# Designing a minibinder against Helicobacter pylori beta-lactamase

The starting design is an 85-residue helical minibinder, and modelling finds no dependable way to seat it on its target, a beta-lactamase from Helicobacter pylori (possibly just one domain). Every structure here is a computer model, and every binding outcome is a prediction drawn from those models, not a measurement.

Target sequence: MAEPNPEELVDLGVKSIEAKDYIQAKKYFEKACDLKYGGGCGNLGVLYQKGEVVEKDLTKAAYFYSKACELKEGVGCKRLWSLYYYRYCSVR

Starting binder sequence: SDENFDESKIPGVDPPKAVPFRVLAAMAETPEQKEVVKKYAIDHFNEKQIKALIDFYEKALKKNPNSTTAKKAIEILKKALKELQ

Computed backbone of the complex, before any changes:
Amino acid sequence: MAEPNPEELVDLGVKSIEAKDYIQAKKYFEKACDLKYGGGCGNLGVLYQKGEVVEKDLTKAAYFYSKACELKEGVGCKRLWSLYYYRYCSVR
Amino acid sequence: SDENFDESKIPGVDPPKAVPFRVLAAMAETPEQKEVVKKYAIDHFNEKQIKALIDFYEKALKKNPNSTTAKKAIEILKKALKELQ
């Protein structure tokens, strides 16, 4: 029996979101991120930023976006810098 | 535990809760990103801690003179220190 690859895990996570099974989505994205797939880390960041399954936690969102960015996942990179730019620079 | 320059092991420096300074410094490429990282350092570290971090990265640069992360970190931290003084 073949284990899902990281891209398949993210697809399963997205399908879990569509089914409103956010706990299962988080588990799939955690597995993909643990396997060093940037899309999994980026999607975890989104879950923490939105606060739909877990309490909203911008600190953890930034953490998982940074892991996605280190893995060269461009959307995660963009979200990381947007979060910190908003926090530190956008007010003025 | 081998040596990774784990900034949490520097006496008097607590690790940031979100993303380690080292990681942000390594990723910063544009002047705007470096400004963000400088402000991050000021938010998370006092003057004494920034001096300890500079010393840490200067030692790392001596061991690996080609480290772009150490060079960027020192640049950013010195600007942060100047702003605090």

Each new design is made from, and compared with, the best one so far, called the working design. Edits always refer to the binder.

## 1. V19E, V23Q and Y40I

None of these residues has a known partner yet. What happens when two helix 1 valines turn polar and a helix 2 tyrosine becomes isoleucine?

Prediction: The combination is computed to be unfavorable, and the binder remains unplaced. Losing nonpolar surface on helix 1 may hurt, but the edits cannot be separated.

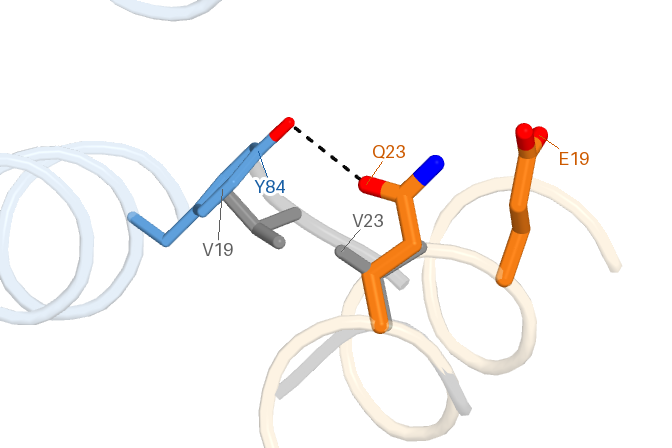
V19E and V23Q near target Y84, with the old binder laid onto the new pose; old side chains are gray, new ones orange and target residues blue. Each close-up shows one of several predicted models, with close polar atoms joined by dashes; the description keeps to bonds found in a majority of the models.

## 2. K17E, A28I and Y40K

Again the old residues have no defined contacts. How does the binder fare with a charge reversal in helix 1, a bulkier loop residue and a lysine in helix 2?

Prediction: These edits are predicted to destabilize the complex. No reliable arrangement emerges, so contacts offer no explanation.

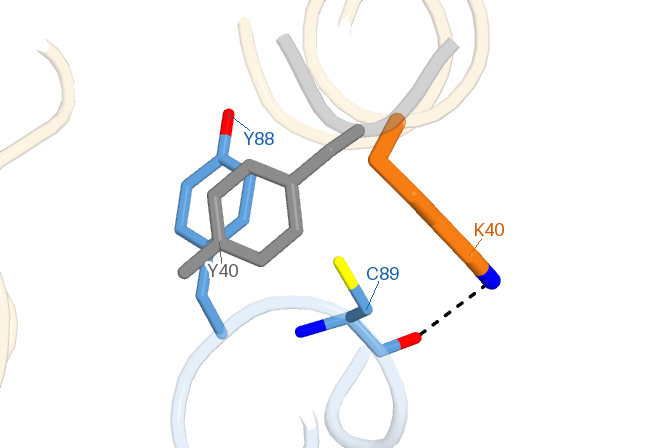
Y40K with target Y88 and C89, the old binder laid onto the new pose.

## 3. T68K

T68 lies in helix 4, with no established partner. Does a long, positive side chain matter here?

Prediction: The edit is computed to be neutral and is not kept. K68 makes no lasting contact with the target, which probably explains its lack of effect.

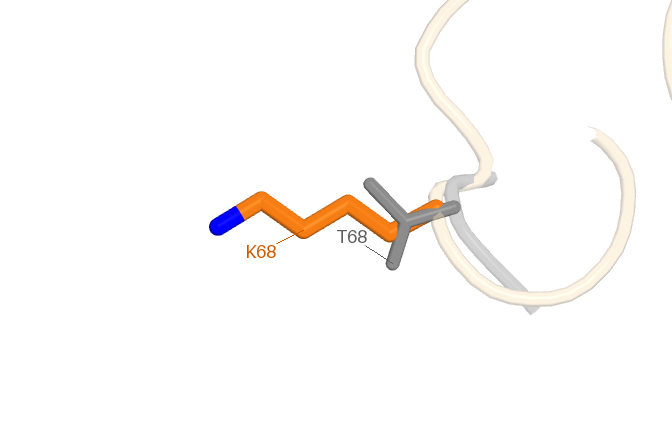
T68K, with no target residue close enough to be drawn.

## 4. H44N

H44, in helix 2, also has no known contact. What comes of trading its ring for a small amide?

Prediction: Predicted stability stays about the same. N44 hydrogen-bonds to target Y88, but that is apparently too little to give an advantage, and the histidine stays.

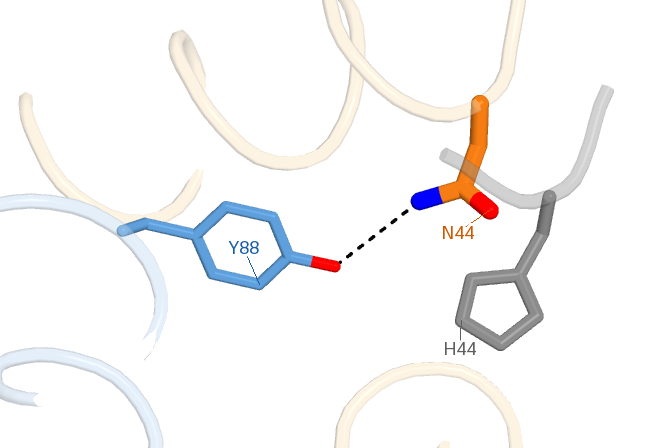
H44N beside target Y88.

## 5. L24E and D43E

Neither L24 in helix 1 nor D43 in helix 2 has a defined partner. What if both become glutamate?

Prediction: The pair is computed to be unfavorable, with docking still uncertain. Charging a leucine position is the more drastic chemical change, though this design does not isolate it.

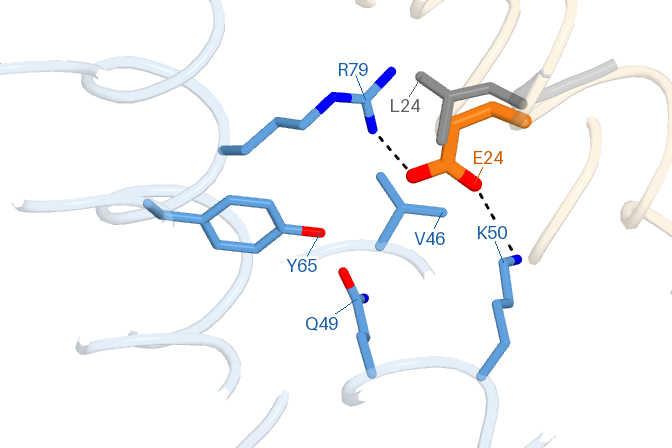
L24E with target V46, Q49, K50, Y65 and R79, the old binder laid onto the new pose.

## 6. Y40F

The contacts of Y40 remain unknown. Does removing only its hydroxyl make a difference?

Prediction: The edit is computed to be about neutral and is set aside. The binder still has no settled position, suggesting that the hydroxyl alone is not the obstacle.

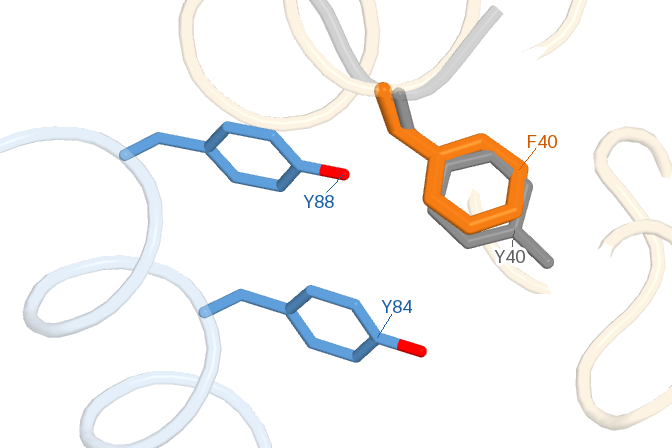
Y40F near target Y84 and Y88.

## 7. A18G and K39N

A18 in helix 1 and K39 in helix 2 have no assigned partners. What do shorter side chains do at both sites?

Prediction: Together they are predicted to destabilize the complex, and no trustworthy pose appears. Glycine and asparagine both favor helices less than the residues they replace, which may contribute.

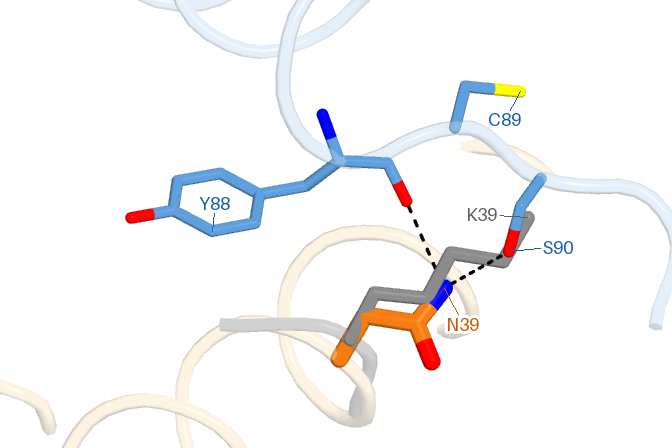
K39N near target Y88, C89 and S90.

## 8. V36F and K39R

Both positions lie in helix 2, with contacts undetermined. How do an aromatic ring and a larger positive group fare?

Prediction: This design is computed to be unfavorable. Its placement is too uncertain to show whether either larger side chain is responsible.

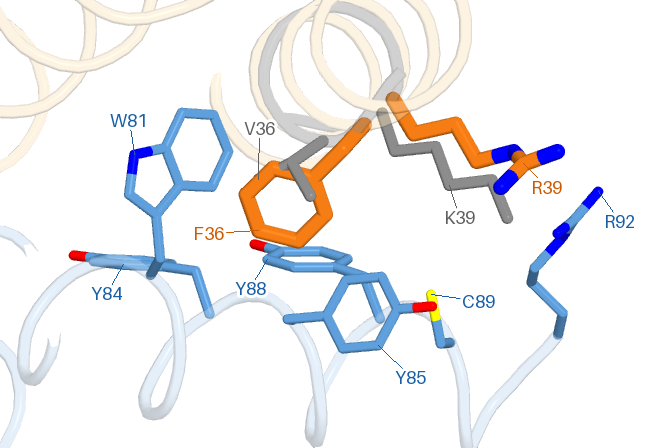
V36F and K39R with target W81, Y84, Y85, Y88, C89 and R92.

## 9. A18N

A18 still has no known partner. What happens when it alone changes, to a polar amide?

Prediction: The edit is predicted to destabilize the complex, which remains poorly defined. Both designs that replace A18 use a weaker helix former, so the cost may lie within helix 1 itself.

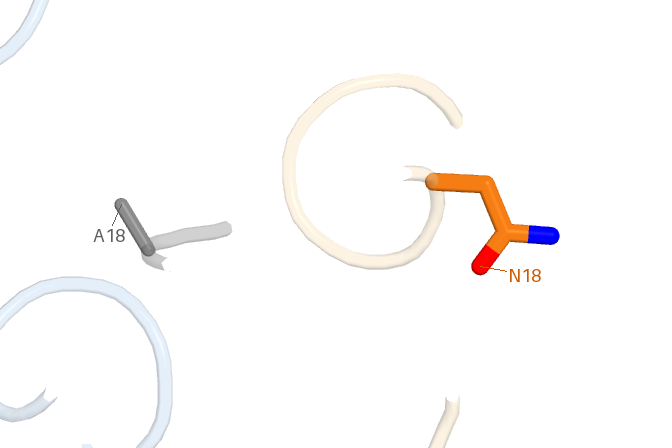
A18N, the old binder laid onto the new pose, with no target residue close enough to be drawn.

## 10. Y40M

Y40 has no established contact in the working design. What does a flexible, nonpolar methionine do in its place?

Prediction: The edit is computed to be favorable, and this becomes the working design. The binder now has a defined pose, with M40 resting against target Y88. An unbranched chain may fit against that ring better than tyrosine or phenylalanine can. Isoleucine and lysine appeared here only alongside other edits, so they make less useful comparisons.

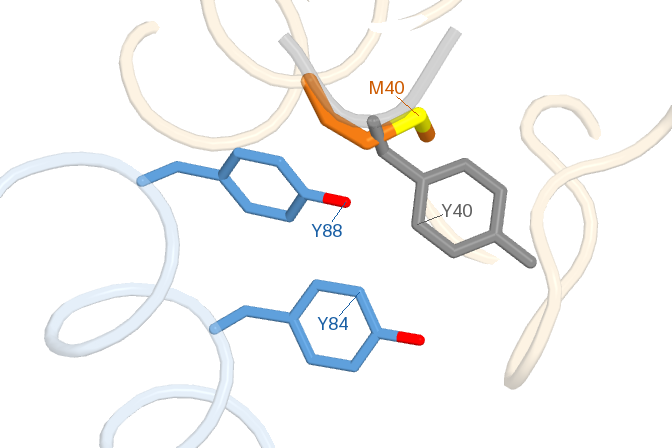
Y40M with target Y84 and Y88.

## 11. L24K, A28D and D43P

Binder L24 lies against target Y84, A28 against W81, and D43 against Y88. What follows from two new charges and a proline in helix 2?

Prediction: The set is computed to be roughly neutral and is not carried forward. The binder adopts a different pose, in which K24 and D28 have no steady partners and P43 meets target T59. Because it docks differently, this does not show that the original interface tolerates these residues.

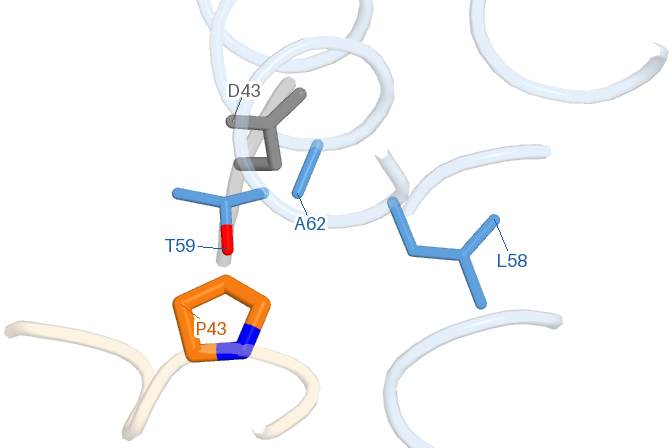
D43P with target L58, T59 and A62, the old binder laid onto the new pose.

## 12. V36I, K39L and I42K

In helix 2, V36 nestles among target W81, Y84, Y85 and C89, while K39 touches Y88 and C89. I42 has no consistent target contact. What do these three edits do together?

Prediction: They are predicted to destabilize the complex greatly, and the defined pose is lost. The first two alter the interface directly, while I42K could disturb the binder's own packing. This design alone cannot distinguish those causes.

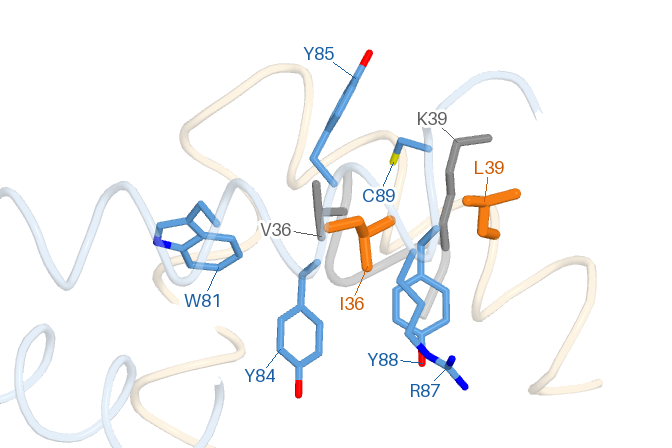
V36I and K39L with target W81, Y84, Y85, R87, Y88 and C89, the variant laid onto the earlier design's pose.

## 13. F5Y, K17L and L24E

Loop residue F5 makes no regular target contact, K17 grazes target T59, and L24 leans on Y84. How does the complex respond to a new hydroxyl, a lost positive charge and an added negative one?

Prediction: The combination is computed to be strongly unfavorable, leaving no reliable pose. A carboxylate probably suits the aromatic surface beside position 24 poorly. Design 5 also contains L24E and also loses ground, but neither design tests it alone.

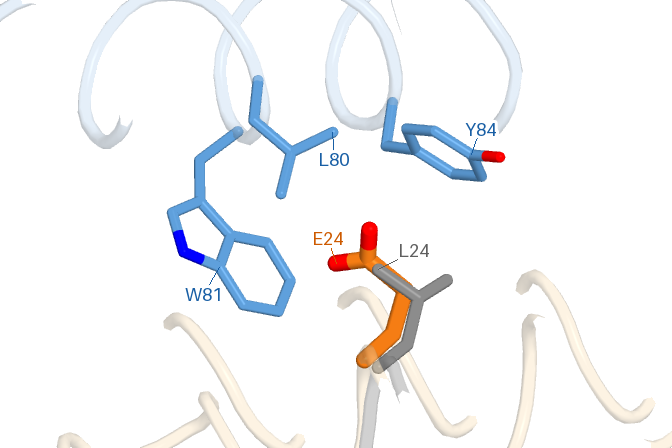
L24E with target L80, W81 and Y84, the variant laid onto the earlier design's pose.

## 14. V36I and K39L

V36 contacts target W81, Y84, Y85 and C89, and K39 contacts Y88 and C89. What happens when these edits from design 12 are made with I42 left intact?

Prediction: Predicted stability is essentially unchanged, so the working design stands. I36 and L39 keep the aromatic partners but lose C89, and binder V19 loses Y84. The comparison points to I42K as the damaging edit in design 12, at least in that combination, perhaps because I42 supports the binder's fold.

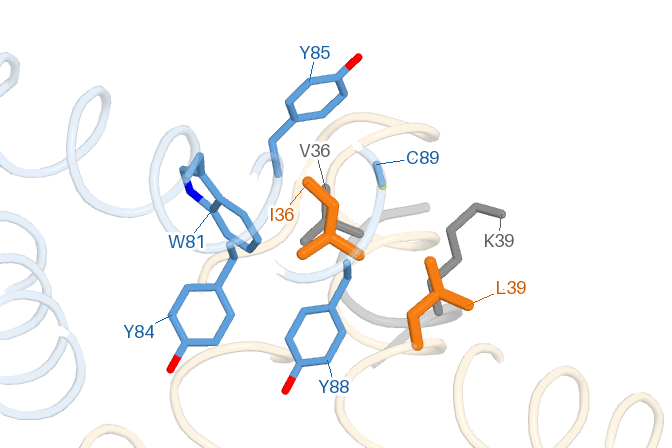
V36I and K39L with target W81, Y84, Y85, Y88 and C89.

## 15. V19Y and V36L

V19 touches target A62, S66 and Y84, and its backbone hydrogen-bonds to Y84. V36 sits among W81, Y84, Y85 and C89. What comes of enlarging both?

Prediction: The pair is predicted to stabilize the complex greatly, giving a new working design. The pose shifts. Y19 lies along target Y63, S66, K67 and E70, hydrogen-bonding to E70 and the S66 backbone, while L36 retains W81, Y84 and Y85.

Elsewhere, binder P20 meets target A62, V23 meets S66, and R22 forms a salt bridge with E70. Binder A18, M27 and A28 lose touch with T59, L80 and W81, respectively. The gain may come from this reseating of helix 1, and neither edit can take sole credit.

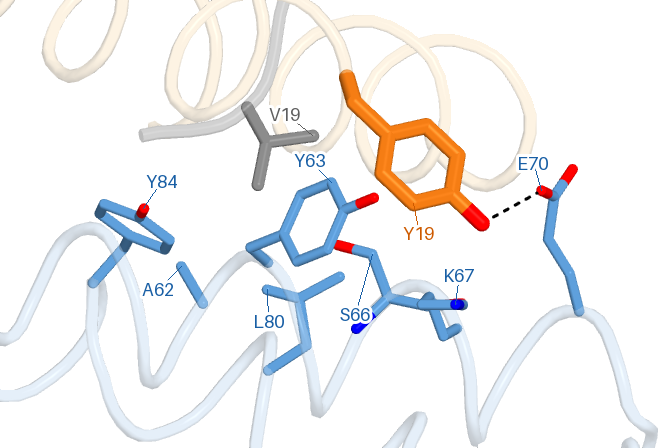
V19Y with target A62, Y63, S66, K67, E70, L80 and Y84.

## 16. P20F

P20, in helix 1, sits against target A62. How does a large aromatic ring fare there?

Prediction: The edit is computed to be highly unfavorable, and the binder no longer docks reliably. Proline is compact and rigid, so phenylalanine probably crowds a close approach between the helices or changes the local backbone.

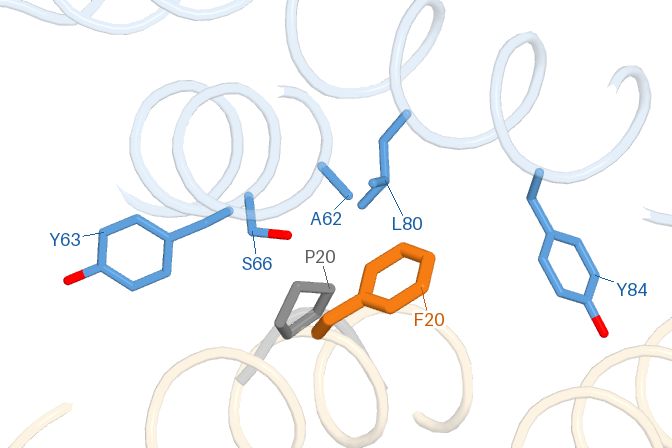
P20F with target A62, Y63, S66, L80 and Y84.

## 17. Y19F

Y19 lies along target Y63, S66, K67 and E70, with hydrogen bonds to E70 and the S66 backbone. How much does its hydroxyl matter?

Prediction: Removing it is computed to be about neutral, and the tyrosine stays. F19 keeps the same neighbors without the hydrogen bonds, while binder M40 loses contact with target Y88. Those bonds seem to add little, perhaps because water satisfies the same groups just as well.

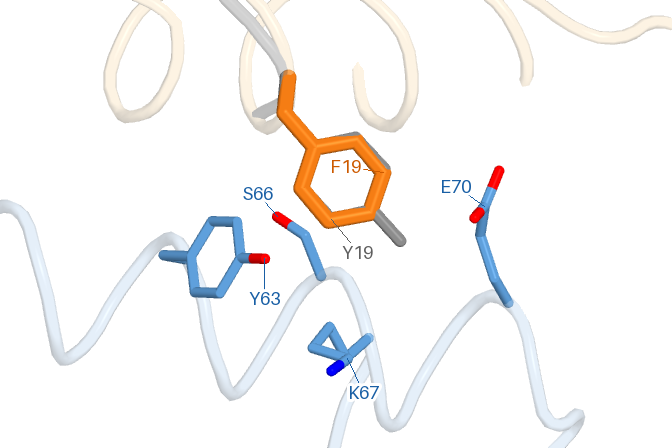
Y19F with target Y63, S66, K67 and E70.

## 18. P16Q, Y19V and D43E

P16 only brushes target T59 and Y63, and Y19 spans Y63, S66, K67 and E70 with its hydrogen bonds. D43 forms a salt bridge with R87 and both touches and hydrogen-bonds to Y88. What if positions 16 and 43 lengthen while 19 returns to valine?

Prediction: These edits are predicted to stabilize the complex, and all three enter the working design. Q16 and V19 both rest on target Y63. E43 keeps the aspartate's interactions and also lies against R87. Binder P20 gains Y63 and S66, and H44 hydrogen-bonds to Y84.

Glutamate's extra reach and a closer fit of helix 1 may both help, though no edit is isolated. A large ring at 19 is evidently not required in this setting.

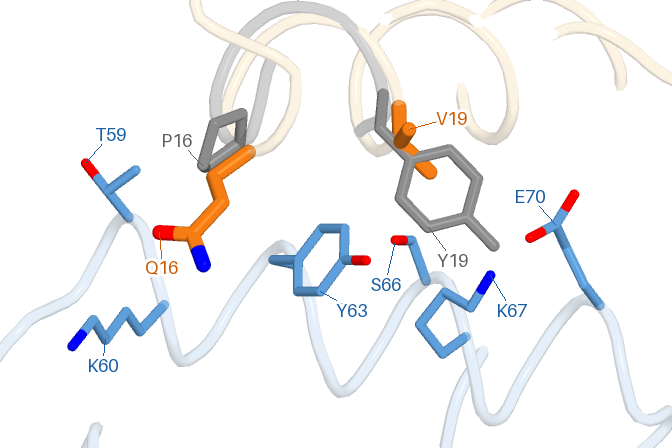
Y19V and P16Q with target T59, K60, Y63, S66, K67 and E70.

## 19. L36V

L36 is surrounded by target W81, Y84, Y85 and Y88. What happens when it returns to the smaller valine?

Prediction: The edit is computed to make little difference, so leucine is retained. V36 reaches the same rings, although binder M40 loses Y88. This site seems to accept several aliphatic shapes.

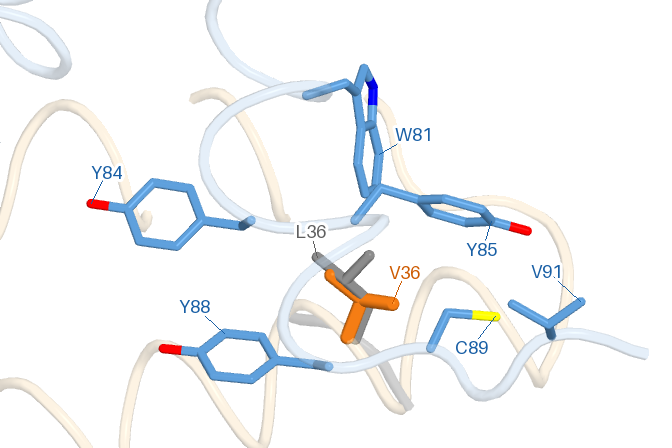
L36V with target W81, Y84, Y85, Y88, C89 and V91.

## The best design

Design 18 is the best overall, carrying P16Q, V36L, Y40M and D43E. It is predicted to form a far more stable complex than the start, with a confidently modelled interface.

Final binder sequence: SDENFDESKIPGVDPQKAVPFRVLAAMAETPEQKELVKKMAIEHFNEKQIKALIDFYEKALKKNPNSTTAKKAIEILKKALKELQ

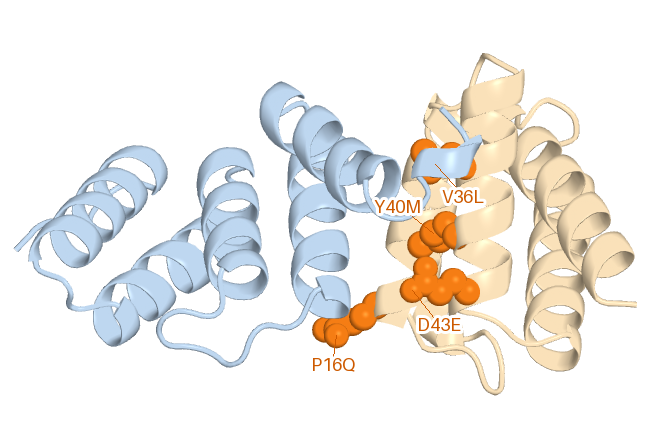
The whole final complex, with the target pale blue, the binder pale orange and side chains that differ from the start as orange spheres.

## What this target wants

The predictions favor two binder helices covering a largely nonpolar surface built around target W81, Y84, Y85 and Y88. Helix 2 supplies an aliphatic residue at 36, where leucine and valine perform alike, and a flexible methionine at 40 against Y84 and Y88. Binder Q33 and V37 cover W81, while K39 lies along Y88.

On helix 1, the models favor compact P20 against target A62, Y63 and S66, with Q16 and V19 beside Y63. Nonpolar V23, L24 and M27 together cover target C69, C77, L80, W81 and Y84. Polar links complete the interface: binder R22 pairs with target E70, E43 with R87 and Y88, and H44 with Y84.

The predictions argue against a bulky ring at 20, asparagine at 18 and lysine at 42, where isoleucine seems to matter without steadily touching the target. Less certainly, since the evidence comes from combined edits, they discourage glutamate at 24 and polar replacements at 19 and 23 together. An added hydrogen bond is not by itself a predicted gain, and a close nonpolar fit appears to matter more.